Q: What are the target and the starting binder?

The target is a DUF5858 domain-containing protein from Pithoviruses: MSNPPEERFKTNLISLAEYIVDVNQDAINRGHKLMESSVLNLGVGILKVITGPSMVETFVRNSSPHWDKIRSRDQDYFNSKALDFFEGIPEGQIVAIRLLLTGKNDKGEFYVKDEVREMIWKYLESFVRISIRYLAPNGKGLLPESKFQLEVQNWNIKI

The starting design is a 76-residue minibinder: DDDDDEDDELYYRRIRALVRLIRRYPDRFPPGAEREFERFADRFLERNRYNDDFRRFLREADDDEFVRFGKYFIIF

In silico complex, binder last:
Amino acid sequence: MSNPPEERFKTNLISLAEYIVDVNQDAINRGHKLMESSVLNLGVGILKVITGPSMVETFVRNSSPHWDKIRSRDQDYFNSKALDFFEGIPEGQIVAIRLLLTGKNDKGEFYVKDEVREMIWKYLESFVRISIRYLAPNGKGLLPESKFQLEVQNWNIKI
Amino acid sequence: DDDDDEDDELYYRRIRALVRLIRRYPDRFPPGAEREFERFADRFLERNRYNDDFRRFLREADDDEFVRFGKYFIIF
Repeated sequence: MSNPPEERFKTNLISLAEYIVDVNQDAINRGHKLMESSVLNLGVGILKVITGPSMVETFVRNSSPHWDKIRSRDQDYFNSKALDFFEGIPEGQIVAIRLLLTGKNDKGEFYVKDEVREMIWKYLESFVRISIRYLAPNGKGLLPESKFQLEVQNWNIKI
Repeated sequence: DDDDDEDDELYYRRIRALVRLIRRYPDRFPPGAEREFERFADRFLERNRYNDDFRRFLREADDDEFVRFGKYFIIF
């Protein structure tokens, strides 16, 4: 156990954000009308200076009622809610990222390939697992104890 | 060039406003976050100095829009 869970969370969130910037640029290069990638990347710079504990605790507060939807990979839920779990994403960027990830061009083609959505599901699952490990020593009122124990069981986490 | 100096001045004025916001939220940002963000901002400008789309965004956005953009990141 070399890295604290909160540092792993932050590393993964920044990695996801950088991946989304690359996906946005690839879609622009294919001719899709999307927000300029440098604007998204400026937001990544702000994420890089937020603390790991703040990121994890915000994710837990906003997403924990819906962790069953992440476990089942509920796509309708993802399309409507998933970005709301993360601290520091401006409303305009939330709308732009949703357009990127779920949107279609005038010809009915999705802006992104299915592999992108698969990768994002893997990140969301990782965030839940890391959050559960964070809560074990640090969970001071963030979740009721019964809810925490249920999630440990549901996600098969060995604490 | 003189045009580069004007864009650089506009960019850094806005970066300084964001640094001031970071300073106001010590619970979110560890010691040294201001300096780390400033280093990011220097690298960001270096990478984007010749990016016409970024320079157009920089000139077209007003200061309130730019600071509000960063504020959502800091507060939310």

Where is the site?

A: It centres on the target's helix from Ser38 to Val49, with the flanking loops and nearby residues such as Phe85 and Ile89. All structures here are computed, and every statement about binding comes from a prediction of the interface, not a measurement. The starting binder has no reliable placement on the target.

Q: What does Phe69 to Ser do, in the binder's fourth helix?

A: Predicted binding is essentially unchanged. Neither version can be placed with confidence, so there are no contacts to compare. The start remains the running best.

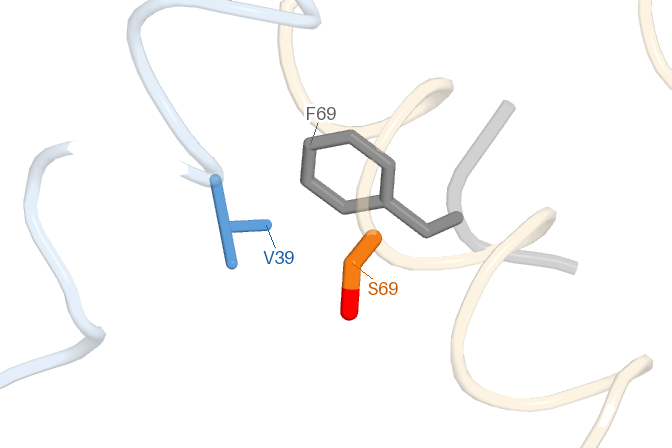
Phe69 to Ser near target Val39, with the old binder laid onto the new pose, the old side chain gray, the new one orange and the target blue. Dashes in these pictures mark polar contacts in a single prediction; the text goes by what most predictions agree on, which may be fewer bonds.

Q: And Phe54 to Leu, in the third helix?

A: Predicted binding is greatly improved, and this becomes the running best. The binder now has a credible pose, in which Leu54 just grazes target Ser38. So slight a contact does not explain the gain; perhaps the smaller side chain lets the helices settle against the target.

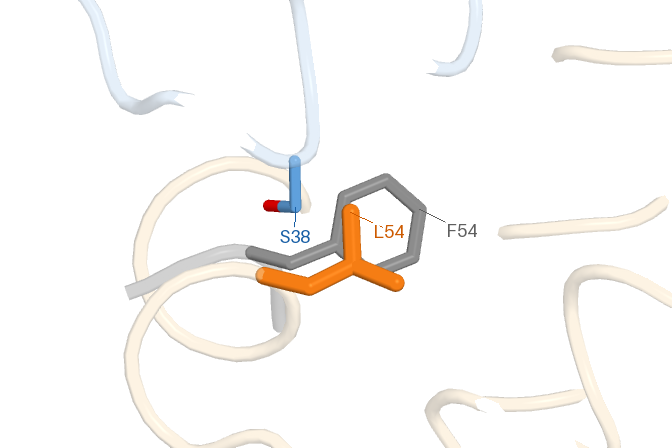
Phe54 to Leu, beside target Ser38.

Q: What about Phe44 to Met in the second helix, with Phe76 to Leu at the binder's tail?

A: Predicted affinity is much higher, and both edits are carried forward. Flexible Met44 lies against target Ser38, Asn41 and Leu42, as the ring did, while position 76 moves from target Leu13 and Ile97 to Phe85. Binder Ile15 gains target Leu42, and binder Phe40 gains target Asn41 and Lys48. A like-charge approach between binder Asp53 and target Glu36 disappears, as does binder Ile74's contact with target Ile46. Neither edit can be credited alone.

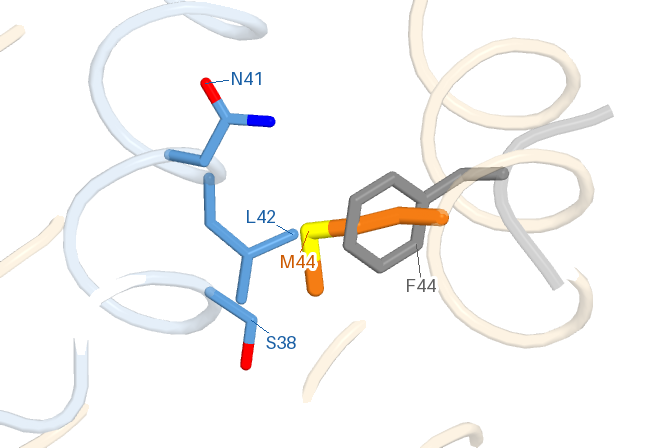
Phe44 to Met, with target Ser38, Asn41 and Leu42.

Q: How does Pro30 to Ser, in a loop, fare with Glu60 to Arg in the third helix?

A: Predicted binding stays about level, so neither is kept. Arg60 forms a salt bridge with target Glu36, where the glutamate had no lasting contact, but Ser30 only brushes target Val49 and Thr51, whereas proline rested against Thr51. Binder Asp53 gains hydrogen bonds to target Ser38, while binder Asn51 loses its bond to target Glu36. Gains and losses may cancel.

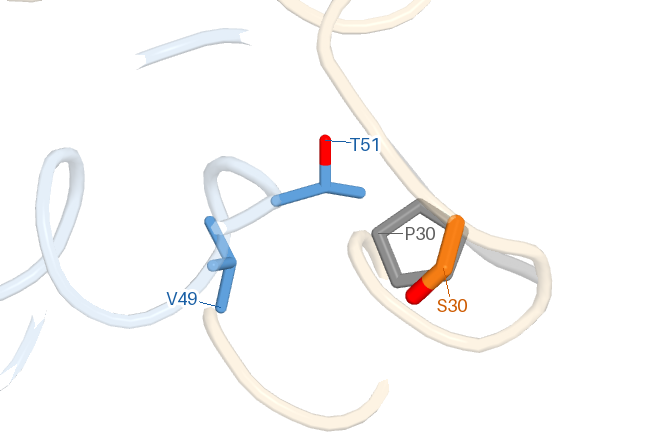
Pro30 to Ser, with target Val49 and Thr51.

Q: What happens with Gly70 to Ala, in the fourth helix?

A: Predicted binding is sharply reduced, and glycine stays. Gly70 lightly touches target Ile46, and with alanine the binder has no dependable pose. There may be no room for even a methyl group here.

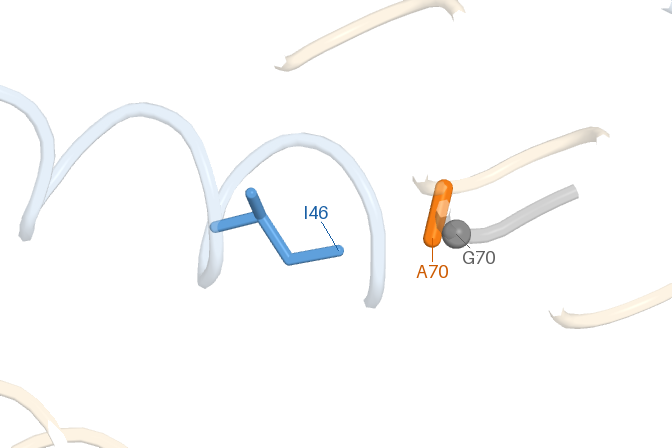
Gly70 to Ala, beside target Ile46.

Q: And Tyr72 to Arg in that helix, together with Leu76 to Ala?

A: Predicted affinity is lower, so the running best stands. Tyr72 lies against target Phe86 and Ile89. Arginine keeps Ile89, trades Phe86 for Phe85, and hydrogen-bonds to the target backbone at Phe85 and Glu87. Ala76 still meets Phe85, but binder Asp53 again approaches target Glu36. An aromatic ring may suit this greasy patch better, though the edits cannot be separated.

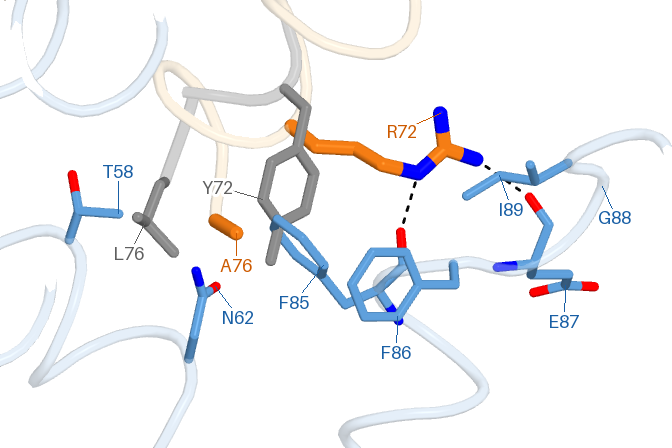
Tyr72 to Arg and Leu76 to Ala, with target Thr58, Asn62 and Phe85 through Ile89.

Q: What comes of Asp53 to Arg, in the third helix?

A: Predicted binding is improved, making this the running best. Aspartate only skimmed target Glu36, a residue of the same charge. Arginine forms a salt bridge with it, lies against target Ile28 and hydrogen-bonds to the backbone of target Leu34. Its charge and reach probably both help. Elsewhere, binder Arg28 gains packing against target Thr58, while binder Phe66 leaves target Val39.

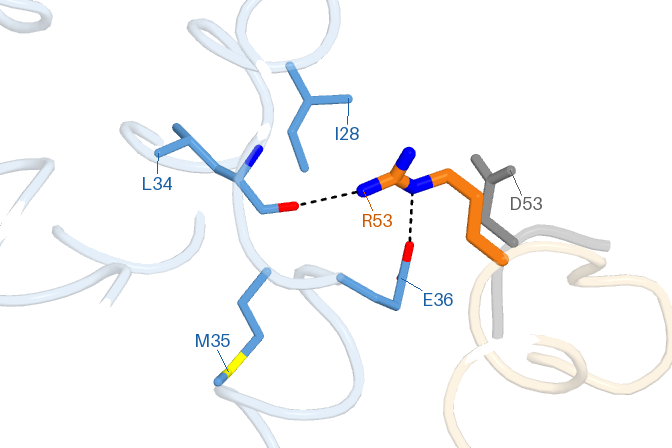
Asp53 to Arg, with target Ile28, Leu34, Met35 and Glu36.

Q: What about Phe29 to Tyr, in the loop before the second helix?

A: This design has much lower predicted affinity and is dropped. Phe29 nestles against target Ile46, Val49 and Ile50, and tyrosine loses Ile46. Binder Arg28 also loses its packing against target Ile50 and Thr58, and binder Phe73 leaves target Leu47. The hydroxyl is probably unwelcome among these nonpolar side chains and may shift the loop.

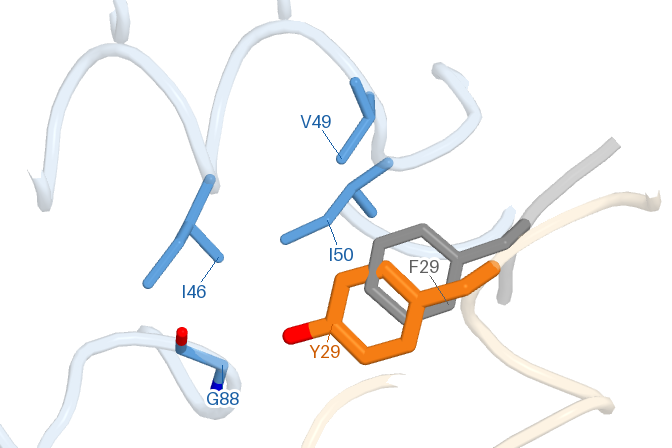
Phe29 to Tyr, with target Ile46, Val49, Ile50 and Gly88.

Q: Suppose the binder takes Glu36 to Arg in its second helix, along with Gly70 to Ala?

A: Predicted binding is greatly reduced, and neither edit is kept. Binder Glu36 rests on target Val49 in the running best, but this design cannot be placed reliably. Gly70 to Ala had that effect alone, so the result says little about the arginine.

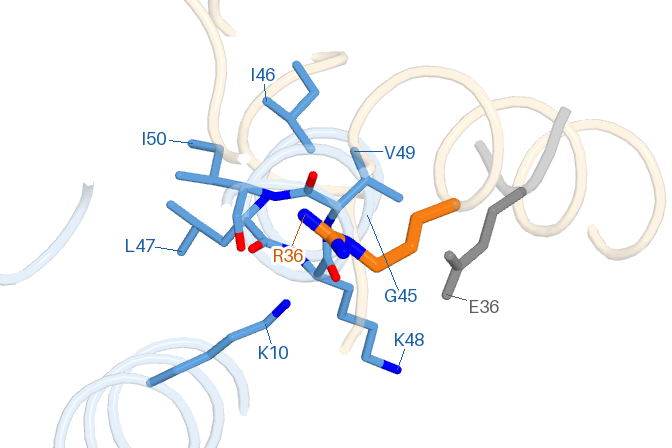
Binder Glu36 to Arg, with the variant laid onto the earlier pose near target Lys10 and Gly45 through Ile50.

Q: And Phe40 to Tyr, also in the second helix?

A: There is little change in predicted binding, so Phe40 stays. Both rings cover target Asn41, Gly45 and Lys48. Tyrosine adds a hydrogen bond to the Asn41 backbone, while binder Phe37 loses target Val49. This more polar surface seems to accept a hydroxyl without rewarding it.

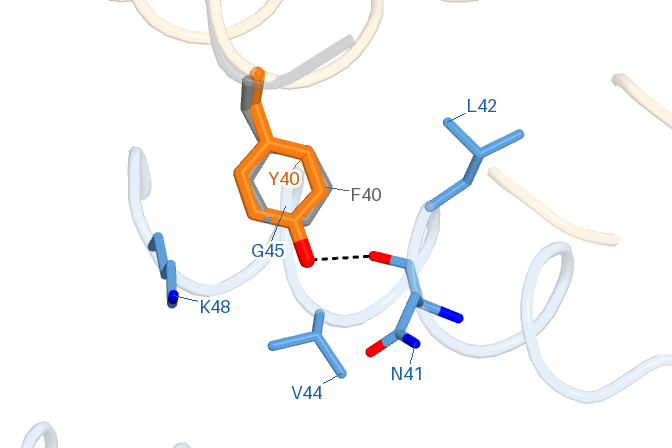
Phe40 to Tyr, with target Asn41, Gly45, Lys48 and their neighbours.

Q: What does Arg28 to Phe do, in the loop before that helix?

A: It lowers predicted affinity, and arginine is retained. Phenylalanine preserves the packing against target Ile50 and Ser54 and the backbone hydrogen bond with target Thr51. It loses arginine's hydrogen bonds to target Ser54 and Thr58, along with the packing against Thr58. Those losses plausibly outweigh a new bond from binder Asp27's backbone to Ser54.

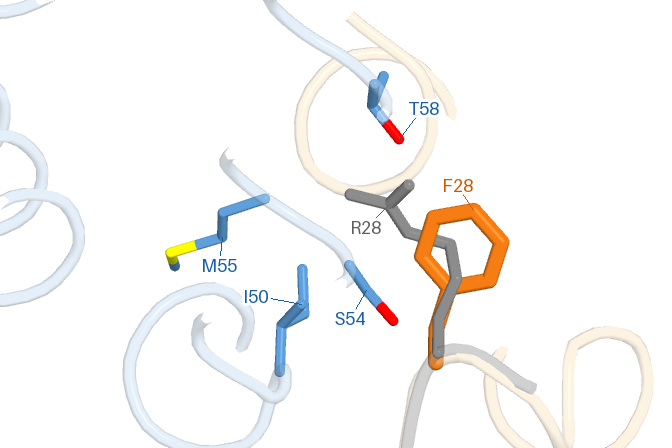
Arg28 to Phe, with target Ile50, Ser54, Met55 and Thr58.

Q: How about Phe37 to Met, in the second helix?

A: Predicted binding falls steeply, leaving the running best in place. Phe37 sits over target Gly45, Ile46 and Val49, and with methionine the pose becomes uncertain. Glycine leaves a shallow hollow on a helix, which a flat ring may fill better than a flexible chain.

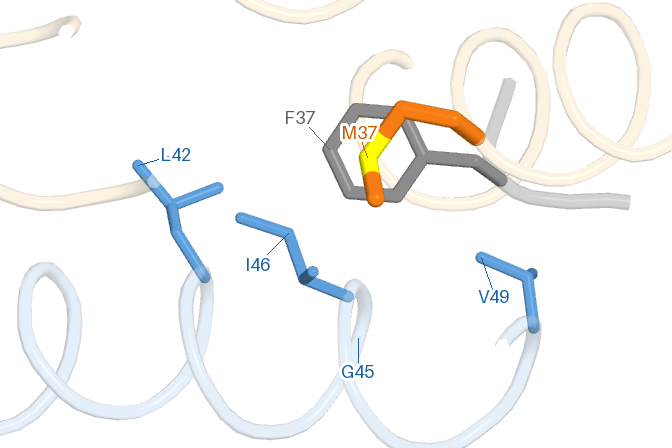
Phe37 to Met, with target Leu42, Gly45, Ile46 and Val49.

Q: And Ala33 to Val, one turn earlier?

A: Predicted affinity is far lower, so alanine stays. Ala33 fits against target Val49, yet the larger valine hardly meets it. Binder Phe37 also loses Val49, binder Phe40 loses target Lys48, and binder Arg53 loses its bond to target Leu34. The branched side chain may wedge the surfaces apart.

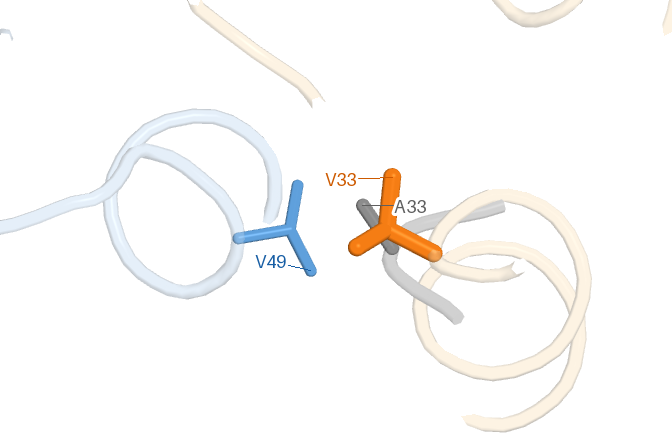
Ala33 to Val, beside target Val49.

Q: What if Gly70 to Ala is paired with Leu76 to Phe at the tail?

A: The pair strongly reduces predicted binding and is set aside. Ala70 grazes target Ile46 as glycine does. Leu76, by now only brushing target Leu47 and Thr58, gives way to a ring with no stable contact, and binder Arg28 loses its hold on target Ile50 and Thr58. Alanine is the likelier cause given its effect alone, though Phe76 may contribute.

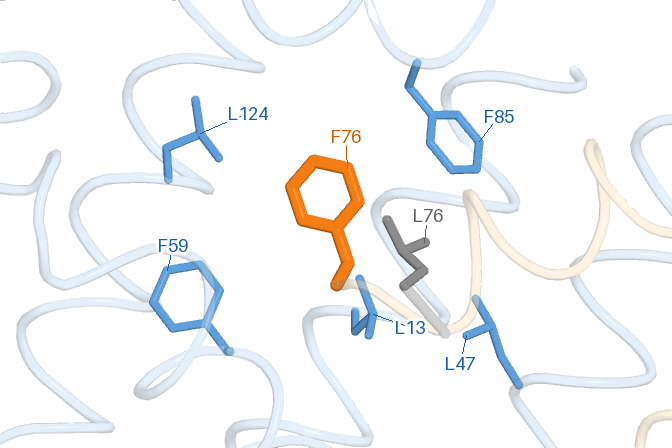
Leu76 to Phe, with target Leu13, Leu47, Phe59, Phe85 and Leu124.

Q: What about Met44 to Phe with Leu54 to Phe, restoring the starting residues in the second and third helices?

A: Predicted affinity drops a long way, so Met44 and Leu54 remain. Phe44 meets the same target residues as methionine, and Phe54 presses more closely on target Ser38 and Val39 than leucine does. However, binder Phe40 shifts from target Asn41 and Lys48 to Leu42, and binder Asn51 loses its hydrogen bond to target Glu36. Extra bulk seems to disturb the surrounding fit, consistent with the earlier gain from Leu54 alone.

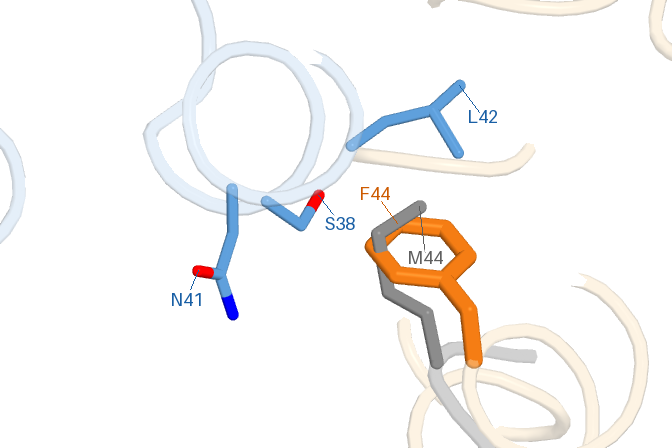
Met44 to Phe, with target Ser38, Asn41 and Leu42.

Q: How does Tyr72 to Phe fare, in the fourth helix?

A: Predicted binding is about the same, and Tyr72 stays. Phenylalanine keeps target Phe86 and Ile89 and exchanges Phe85 for Ile97, while binder Phe69 gains target Leu42. The hydroxyl appears dispensable.

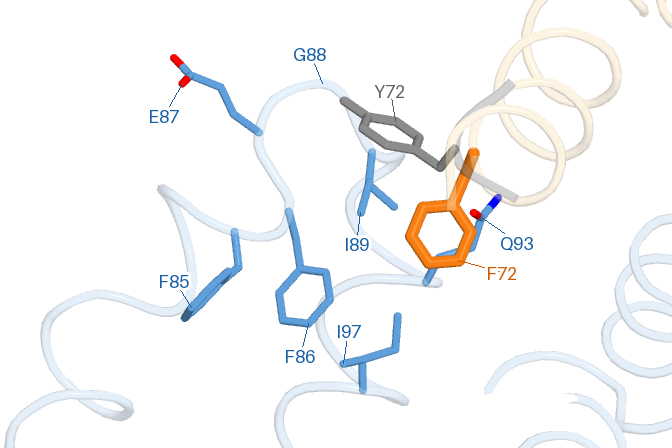
Tyr72 to Phe, with target Phe85 through Ile89, Gln93 and Ile97.

Q: And its neighbour, Phe73 to His?

A: A large loss in predicted binding follows, and the edit is not kept. Phe73 lies across target Gly43, Ile46 and Leu47, whereas the histidine design has no trustworthy pose. A smaller, polar ring is probably a poor match for that nonpolar surface.

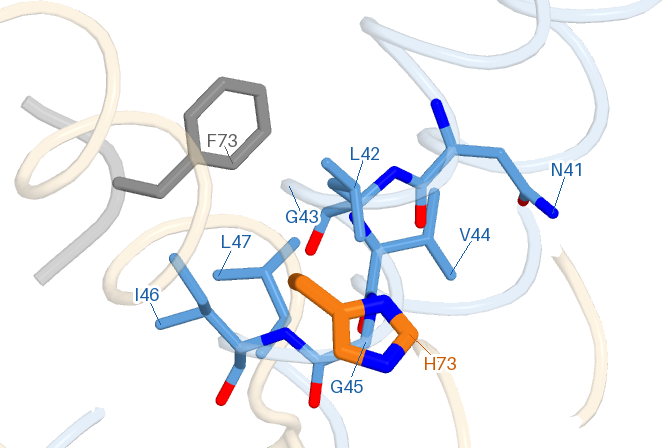
Phe73 to His, with the variant laid onto the earlier pose beside target Asn41 through Leu47.

Q: What does Glu65 to Asp do, earlier in the same helix?

A: It leaves predicted binding effectively unchanged, and the running best stands. Glu65 skims target Pro90 and Ile94, and the shorter aspartate skims only Pro90. Binder Ile75 gains a backbone hydrogen bond to target Asn62, while binder Phe66 loses target Leu42. The position looks peripheral.

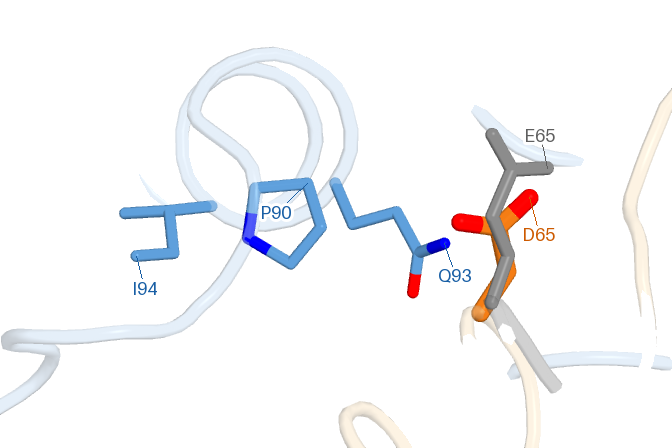
Glu65 to Asp, with target Pro90, Gln93 and Ile94.

Q: Which design is best overall?

A: The one carrying Phe44 to Met, Asp53 to Arg, Phe54 to Leu and Phe76 to Leu. Its predicted binding is greatly improved over the start, and its interface is modelled with confidence.

Its sequence is: DDDDDEDDELYYRRIRALVRLIRRYPDRFPPGAEREFERFADRMLERNRYNDRLRRFLREADDDEFVRFGKYFIIL

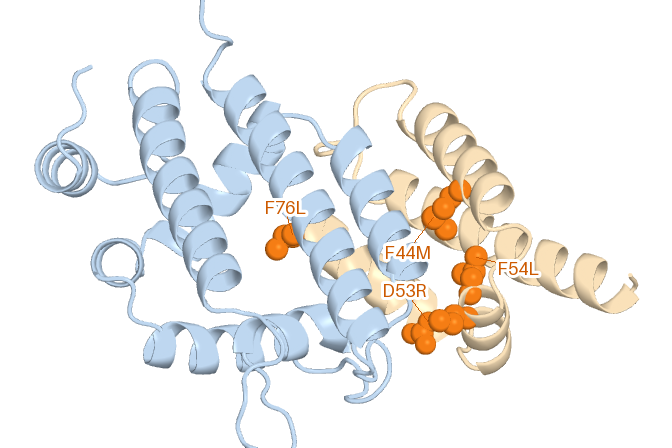
The whole final complex, with the target pale blue, the binder pale orange and side chains that differ from the start as orange spheres.

Q: So what does this target want from a binder?

A: The predictions favor aromatic rings around the target helix from Ser38 to Val49. Binder Phe29, Phe37 and Phe73 surround target Ile46, and each does far better than the replacement tried. Binder Ile15, Phe57, Phe66 and Phe69 extend the nonpolar contact around target Val39 and Leu42, while binder positions 40 and 72 accept either phenylalanine or tyrosine.

At the edges they favor long polar side chains: binder Arg53 pairs with target Glu36, and binder Arg28 hydrogen-bonds to target Ser54 and Thr58. Elsewhere on the binder they favor restraint in size, with Gly70, Ala33 and Leu54, and less certainly Met44 and Leu76, which are never changed alone. They argue against extra bulk at 33, 54 and 70, polar rings at 29 and 73, and an acidic residue at 53 facing the target's Glu36.